# Reshaping a nanobody against an Ig-like virion protein

The surface this nanobody covers on its target, an Ig-like virion protein, is a patch of short strands and adjoining loops. It mixes acidic side chains, small hydrophobic spots and exposed backbone.

Target sequence: MLRSSQRSLAVSLMTKHQKLQNPEESPSSVEVDKATITLKVGETSTITASVLPVGASQEVTFTSSNPPKAKANASGVVEGVAEGTANITVASKGSPSINKVVQVTVEAAD

Starting nanobody: QVQLQESGGGLVQPGGSLRLSCAASGSTFPIVNRGWYRQAPGKQRELVAAISIFGRTEYADSVKGRFTISRDNAKNTVYLQMNSLKPEDTAVYYCTAPLPGSNIDYWGQGTQVTVSS

Here is the predicted structure of the unmutated complex.
Amino acid sequence: MLRSSQRSLAVSLMTKHQKLQNPEESPSSVEVDKATITLKVGETSTITASVLPVGASQEVTFTSSNPPKAKANASGVVEGVAEGTANITVASKGSPSINKVVQVTVEAAD
Amino acid sequence: QVQLQESGGGLVQPGGSLRLSCAASGSTFPIVNRGWYRQAPGKQRELVAAISIFGRTEYADSVKGRFTISRDNAKNTVYLQMNSLKPEDTAVYYCTAPLPGSNIDYWGQGTQVTVSS
């Protein structure tokens, strides 16, 4: 009972943006909302990522294979820089071998 | 301020069914993974079901084939359909919504499910 009461209180505090977690689960996969992106130079698109299982940390990194063509920021916003192609690797921060690659094609502006 | 509110718990006989709902309220609530965890007295909290931003589902082995998670993004609501309920399903059920790119989770206050004759 005491343990249940403490966890019930902690859950209420989490609805106010505080973290309460079971022992941290290890990431097993990363999913993304887009497997491919096509952009014009100067356009942006945001990659939304989820790390599975749901109890694993959702912290990820976004790494471009070719920043002169396409770059990504820490929030997953991809910008087309110059005509060409790049891969954005979306990786679990704590387990980088768990990742997903998004292929980006940048086209010239009309 | 985002809040998650579970509903649909209660007392049910073995073999019965319940459908849990978890509505998100507050400011704009982004599309994220959603999950259901449960905790029985004296046990650690365990994952029951999860649904990703693509609709990919995960289930604990103990509930596969009996429970179904689904989501309605227009209503910011996730559901857990629980069929063929067993006494060992008795627990407080919590819905969760991990914040993308973060180690912060939103959790509901929980809803009790009791499976008993």

All structures and outcomes here are computed, and none has been measured. Numbering runs sequentially along each chain rather than by an antibody scheme, and CDR1 to CDR3 are the nanobody's binding loops. Swaps are always in the binder. Each mutant is built from the running best, initially the starting nanobody, and compared with it.

## Arg34→Gln and Tyr106→Gly

Arg34 in CDR1 grazes target Val54, and Tyr106 in CDR3 has no steady target contact. What happens when both shrink?

Prediction: The mutant ranks lower, with no reliable binding pose. These residues may support the nanobody's own structure, but the contacts do not explain the result.

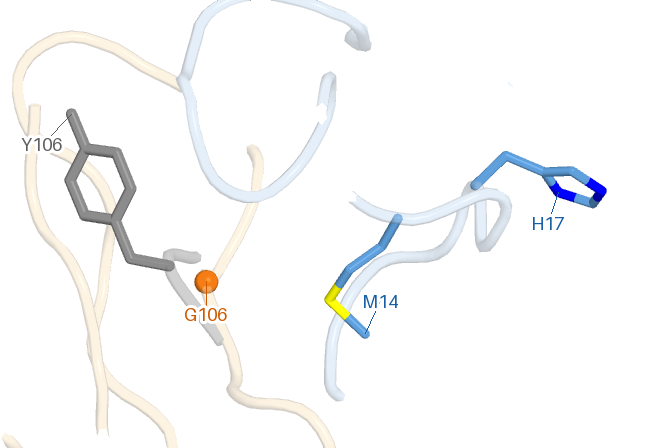
Tyr106→Gly with target Met14 and His17; close-ups show the old side chain in gray, the new one in orange and target residues in blue. In every panel, a dashed line is a polar contact in that particular model; some don't hold up in repeat predictions, and the text doesn't count them.

## Ser102→Glu, Asn103→Asp and Tyr106→Asp

Ser102 hydrogen-bonds backbone to backbone with target Gln58, Asn103 brushes target Gln21, Ser57 and Glu59, and Tyr106 stays clear. How does a more acidic CDR3 fare?

Prediction: It underperforms in silico and finds no dependable pose. Repulsion from target Glu59 is one possible cause.

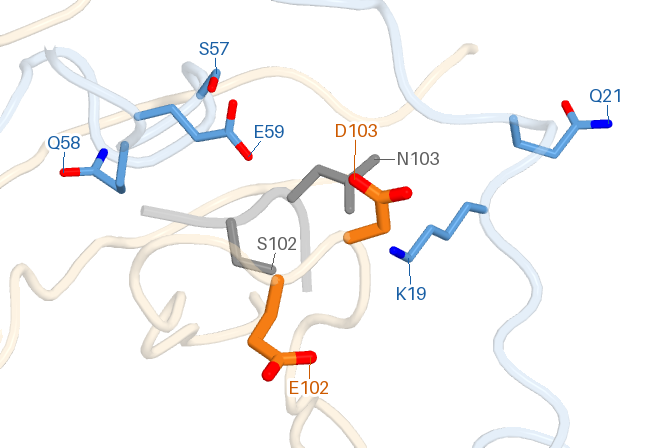
Asn103→Asp and Ser102→Glu with target Ser57, Gln58 and Glu59.

## Gly101→Leu, Asn103→Leu and Tyr106→Phe

Gly101 also pairs its backbone with target Gln58, while Asn103 touches lightly and Tyr106 has no regular partner. What does a more hydrophobic CDR3 do?

Prediction: Predicted affinity is lower. The pose is too uncertain to single out any swap.

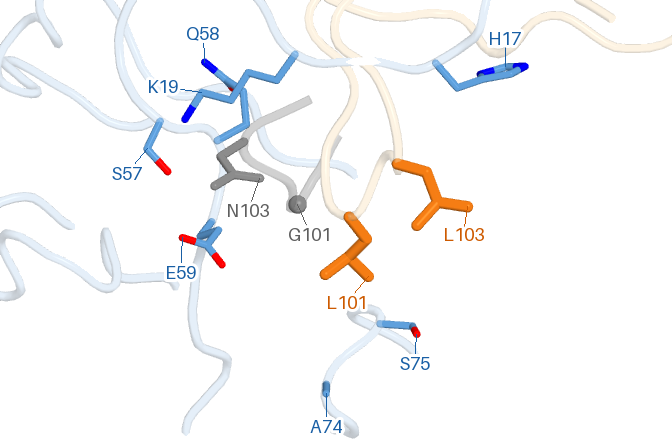
Asn103→Leu and Gly101→Leu, overlaid on the earlier design's pose, with target Gln58, Glu59 and Ser75.

## Ser52→Ala

Ser52 in CDR2 hydrogen-bonds to target Glu31. How much does its hydroxyl matter?

Prediction: The ranking is about the same. Ala52 packs against target Leu52, perhaps offsetting the lost bond. The starting nanobody remains the running best.

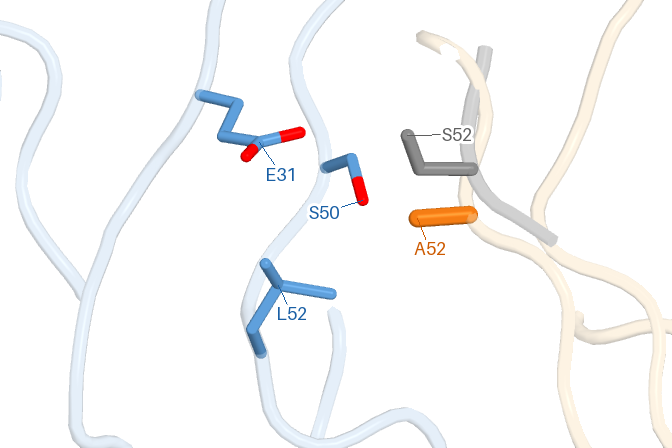
Ser52→Ala with target Glu31, Ser50 and Leu52.

## Ser52→Tyr, Phe54→Glu and Tyr106→Trp

In CDR2, Ser52 bonds to target Glu31 and Phe54 lies against target Glu31, Val32 and Asp33. Tyr106 makes no lasting contact. What follows from changing all three?

Prediction: The mutant is expected to be a weaker binder, and its placement is unresolved. Glu54 would put negative charge beside acidic target residues, and Tyr52 may crowd the site.

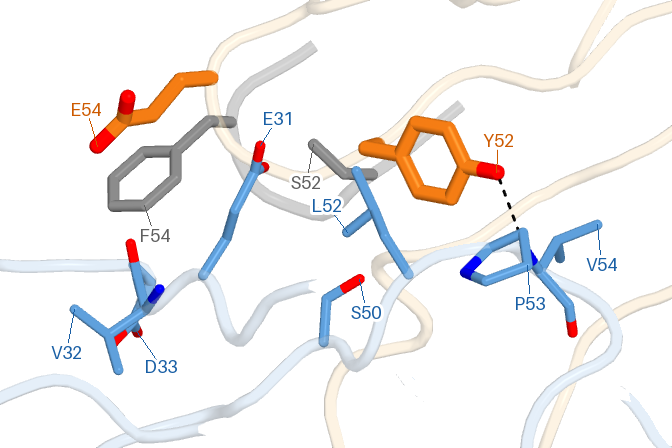
Ser52→Tyr and Phe54→Glu with target Glu31, Val32, Asp33 and Leu52.

## Gly101→Leu

Gly101 meets target Gln58 through backbone alone. What does leucine do here by itself?

Prediction: This mutant outperforms in silico and becomes the running best. Leu101 keeps the backbone bond and reaches target Phe62 and Ser75, probably burying hydrophobic surface that glycine cannot cover. The pose shifts, bringing binder Phe54 onto target Thr48 and Ser50. The earlier setback with Leu101 therefore seems to involve its companion swaps.

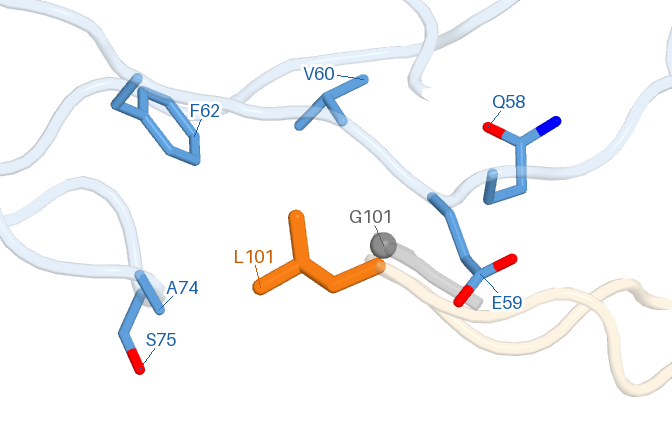
Gly101→Leu with target Gln58, Phe62 and Ser75.

## Arg56→Thr, Pro98→Arg and Asn103→Ser

Arg56 in CDR2 forms a salt bridge with target Glu31 and rests on target Leu52. In CDR3, Pro98 packs on target Val54, and Asn103 now on target Lys19 and Glu59. What comes of moving an arginine between loops?

Prediction: The mutant ranks higher, and all three swaps carry forward. In a shifted pose, Thr56 hydrogen-bonds to target Glu31 and still touches Leu52, while Ser103 rests on Glu59. Arg98 forms a salt bridge with target Glu24 and bonds to the backbone of Val54, Gly55 and Ala56. Arginine's long reach and hydrogen-bond donors plausibly suit this loop, though its share of the gain is not isolated.

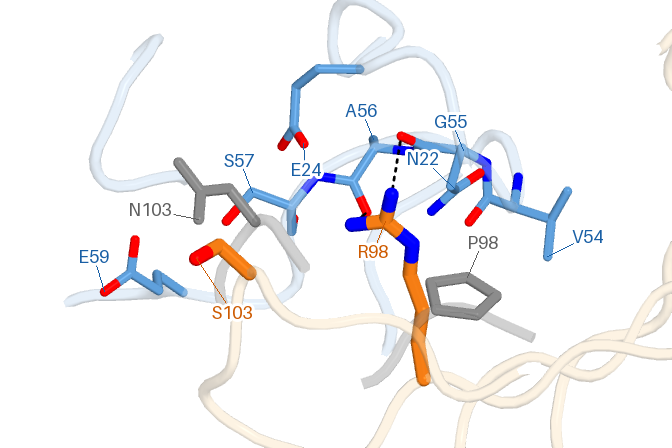
Pro98→Arg and Asn103→Ser with target Glu24, Val54, Gly55, Ala56 and Glu59.

## Arg34→Tyr, Thr56→Gly and Leu101→Ile

Arg34 skims target Val54, Thr56 engages target Glu31 and Leu52, and Leu101 covers target Phe62 and Ser75 while bonding to Gln58. How do these swaps compare?

Prediction: Predicted affinity drops. Tyr34 and Ile101 keep their predecessors' contacts, but Gly56 loses hold of the target, making it the likeliest cause. Binder Trp107 also leaves target Gln21.

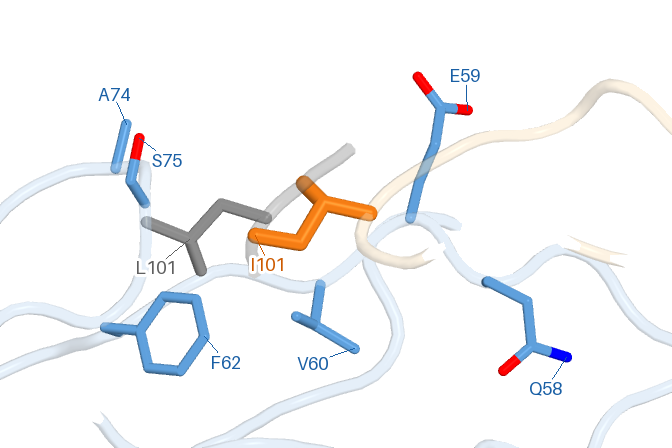
Leu101→Ile with target Gln58, Phe62 and Ser75.

## Ser52→Asn and Ile104→Arg

Ser52 bonds to target Glu31, and Ile104 in CDR3 has no steady partner. What do an amide and a positive charge change?

Prediction: This is expected to be a much stronger binder, and it takes over as the running best. Asn52 hydrogen-bonds to target Glu31 and Ser50 and packs on Ser50 and Leu52, its amide apparently spanning a gap that serine cannot. Arg104 makes no steady contact, but its charge might complement the acidic surface from a distance. The two effects cannot be separated.

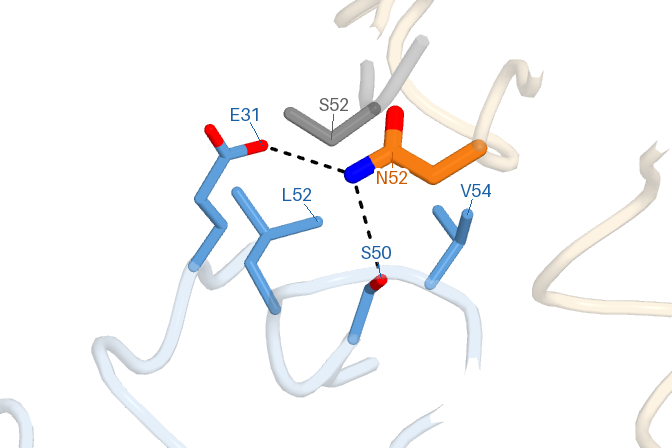
Ser52→Asn with target Glu31, Ser50 and Leu52.

## Ile53→Thr, Phe54→His and Ser102→Lys

Ile53 in CDR2 rests on target Thr48, and Phe54 spreads across target Glu31, Val32, Asp33, Thr48 and Ser50. Ser102 pairs with the backbone of target Gln58. How do more polar replacements fare?

Prediction: The mutant ranks far lower and has no trustworthy pose. Loss of hydrophobic packing in CDR2 is a reasonable guess, although Lys102 may contribute.

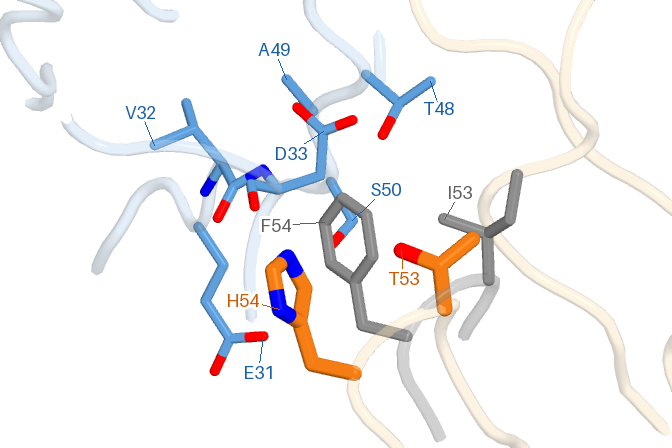
Phe54→His and Ile53→Thr with target Glu31, Val32, Asp33, Thr48 and Ser50.

## Ser103→Leu and Arg104→His

Ser103 touches target Glu59, whereas Arg104 has no fixed partner. What happens with more bulk at one and less charge at the other?

Prediction: The pair underperforms badly in silico. Leu103 sits on target Ser57 instead, His104 grazes target Lys19, and binder Asn33 loses its bonds to the backbone of target Val51 and Val54. Either the bulk or the lost charge could be responsible.

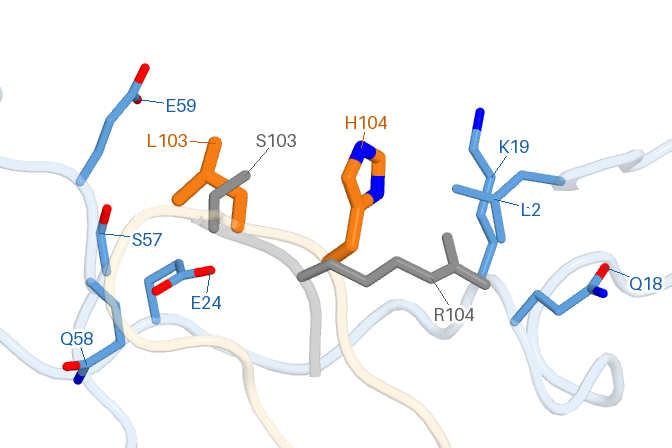
Ser103→Leu and Arg104→His with target Lys19, Ser57 and Glu59.

## Glu58→Thr and Arg98→Tyr

Binder Glu58 in CDR2 bonds to the backbone of target Val54 but lies near the like-charged Glu25. Arg98 bonds to the backbone of target Gly55 and Ala56 and packs on Gln58. What if both become neutral?

Prediction: Predicted affinity is much lower. The pose moves, Thr58 only brushes target Pro53, and Tyr98 keeps just the packing on target Gln58. The lost backbone bonds, including those from binder Asn33, probably outweigh any relief of repulsion.

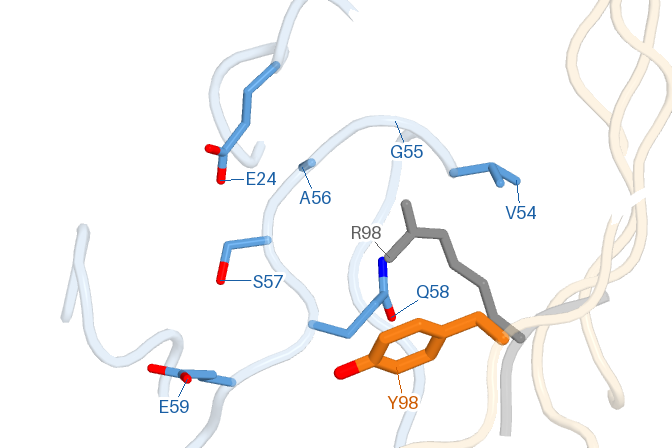
Arg98→Tyr with target Gly55, Ala56 and Gln58.

## Asn33→Asp

Asn33 in CDR1 hydrogen-bonds to target Ser50 and the backbone of Val51 and Val54, and packs on Val54. How does an acid of nearly identical shape compare?

Prediction: This single swap ranks far lower. The pose shifts, and Asp33 retains only the packing. Aspartate lacks the amide's hydrogen-bond donor, which likely explains why it cannot serve the same partners.

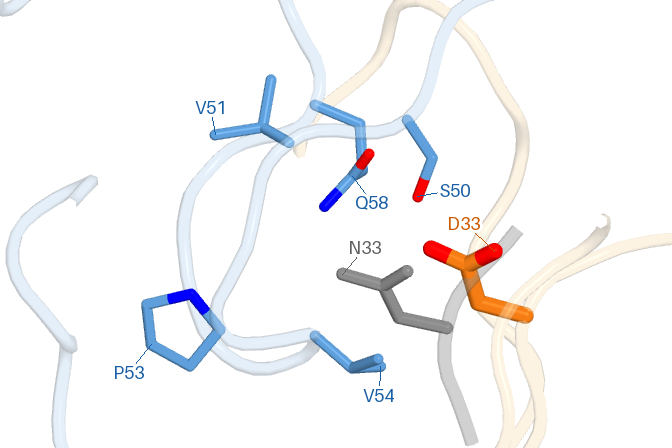
Asn33→Asp with target Ser50, Val51 and Val54.

## Asn33→His, Arg98→Met and Ser102→Leu

Asn33 bonds to target Ser50, Val51 and Val54, Arg98 to target Gly55 and Ala56, and Ser102 to target Gln58. What do these replacements do?

Prediction: A weaker binder is expected. His33, which can donate a hydrogen bond, keeps the bonds to target Ser50 and Val51 but loses the one to Val54. Leu102 preserves the backbone pairing. Met98 only packs on target Gln58, so the missing bonds at positions 33 and 98 may account for the decline.

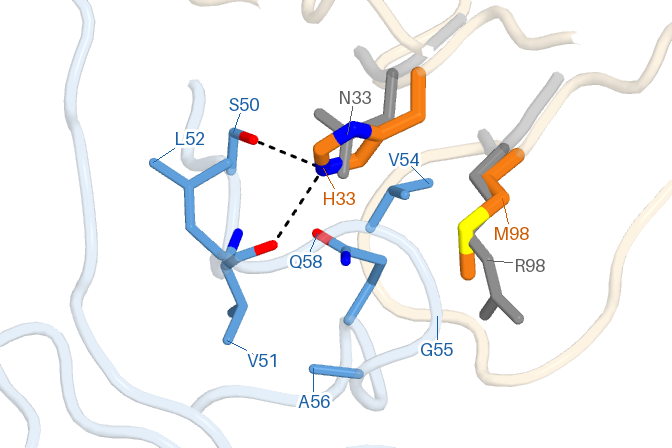
Asn33→His and Arg98→Met with target Ser50, Val51, Val54, Gly55 and Gln58.

## Asn33→Thr, Phe54→Glu and Arg104→Lys

Asn33 bonds around target Ser50, Phe54 covers the stretch from target Glu31 to Asp33, and Arg104 lacks a steady contact. How does this combination rank?

Prediction: It ranks much lower, with no convincing pose. Threonine may be too short for asparagine's bonds, and Glu54 again brings an acid to an acidic patch.

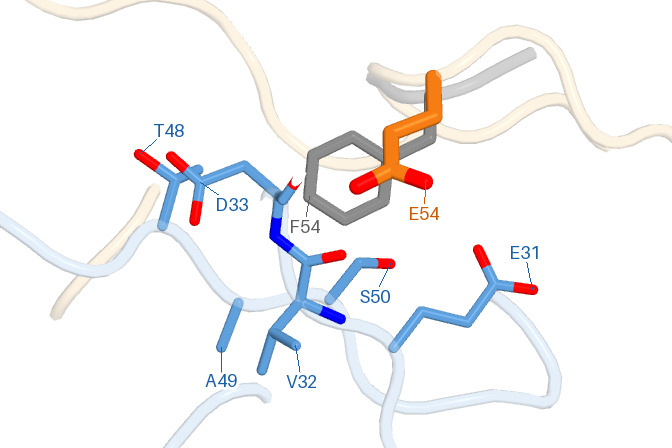
Phe54→Glu, overlaid on the earlier design's pose, with target Glu31, Val32 and Asp33.

## Arg98→Ile, Leu101→Ile and Ser103→Glu

Arg98 holds the backbone of target Gly55 and Ala56, Leu101 reaches target Phe62 and Ser75, and Ser103 touches target Glu59. What does this reworking of CDR3 bring?

Prediction: Predicted affinity falls sharply. In a shifted pose, both isoleucines merely skim the target. Glu103 bonds to target Ser57 and the backbone of Gln58 and Glu59, but sits near Glu59's negative charge. Since Ile101 kept its contacts in an earlier mutant, the other swaps are more likely to have displaced the loop.

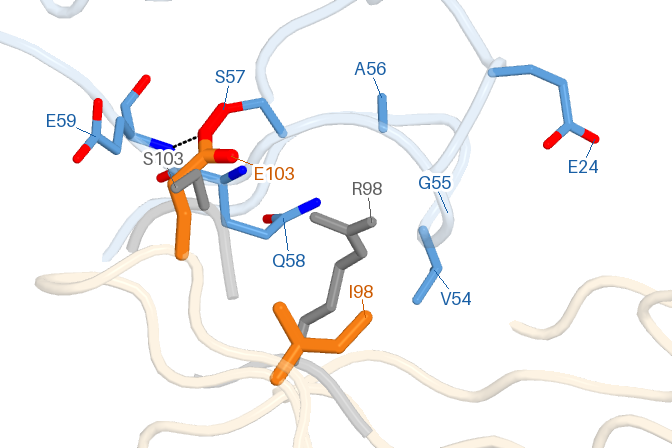
Arg98→Ile and Ser103→Glu with target Gly55, Ala56, Ser57, Gln58 and Glu59.

## Arg34→Met, Leu99→Val and Pro100→Ala

Arg34 now has no steady target contact, and Leu99 and Pro100 in CDR3 only brush target Gln58. What comes of changing these peripheral residues?

Prediction: The mutant outperforms in silico and becomes the running best. The new residues touch the target as little as the old, and binder Ile53 leaves target Thr48. Contacts do not explain the gain, which might reflect loop shape.

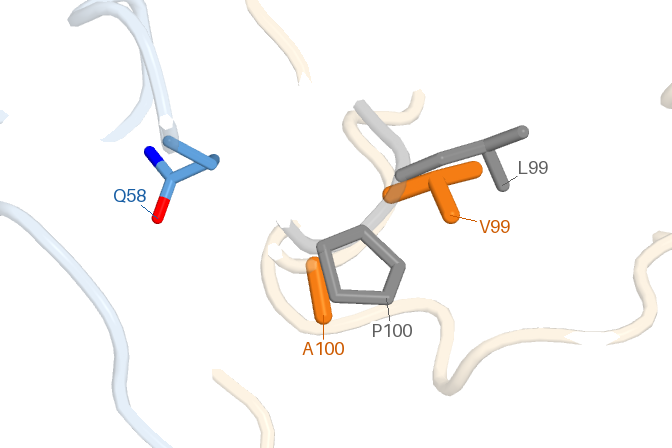
Leu99→Val and Pro100→Ala with target Gln58.

## What this target wants from a binder

The overall best carries Arg34→Met, Ser52→Asn, Arg56→Thr, Pro98→Arg, Leu99→Val, Pro100→Ala, Gly101→Leu, Asn103→Ser and Ile104→Arg. It ranks far above the starting nanobody, and its interface is modelled with confidence.

Final nanobody: QVQLQESGGGLVQPGGSLRLSCAASGSTFPIVNMGWYRQAPGKQRELVAAINIFGTTEYADSVKGRFTISRDNAKNTVYLQMNSLKPEDTAVYYCTARVALSSRDYWGQGTQVTVSS

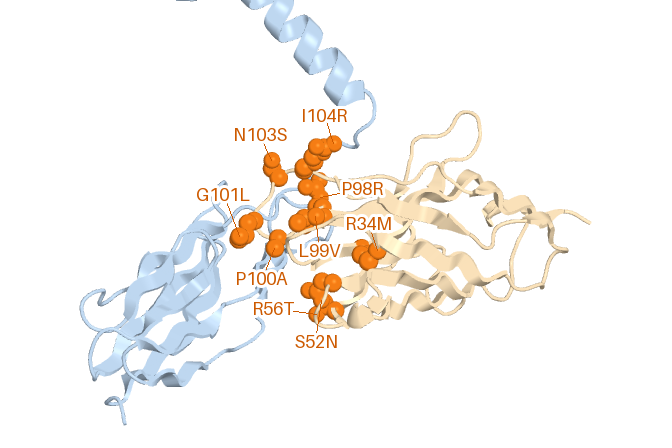
The final complex, with the target in pale blue, the binder in pale orange and side chains that differ from the start as orange spheres.

The predictions favor hydrogen-bond donors facing the target's polar groups and exposed backbone: binder Asn33 at target Ser50, Val51 and Val54, Asn52 and Thr56 at target Glu31, and Arg98 along target Gly55 and Ala56. They also favor hydrophobic packing, from binder Phe54 across target Glu31 to Asp33 and from Leu101 on target Phe62 and Ser75. Binder positions 101 and 102 pair with the backbone of target Gln58, and the best designs keep a small residue at 103 and arginine at 104.

The predictions argue against acids at binder positions 33, 54 and 103, glycine at 56, and uncharged replacements for Arg98. Every mutant that changes Tyr106 also loses its pose, though always alongside other swaps. Only the benefit of Leu101 and the cost of Asp33 are isolated by single swaps, so the other preferences are inferences from combinations.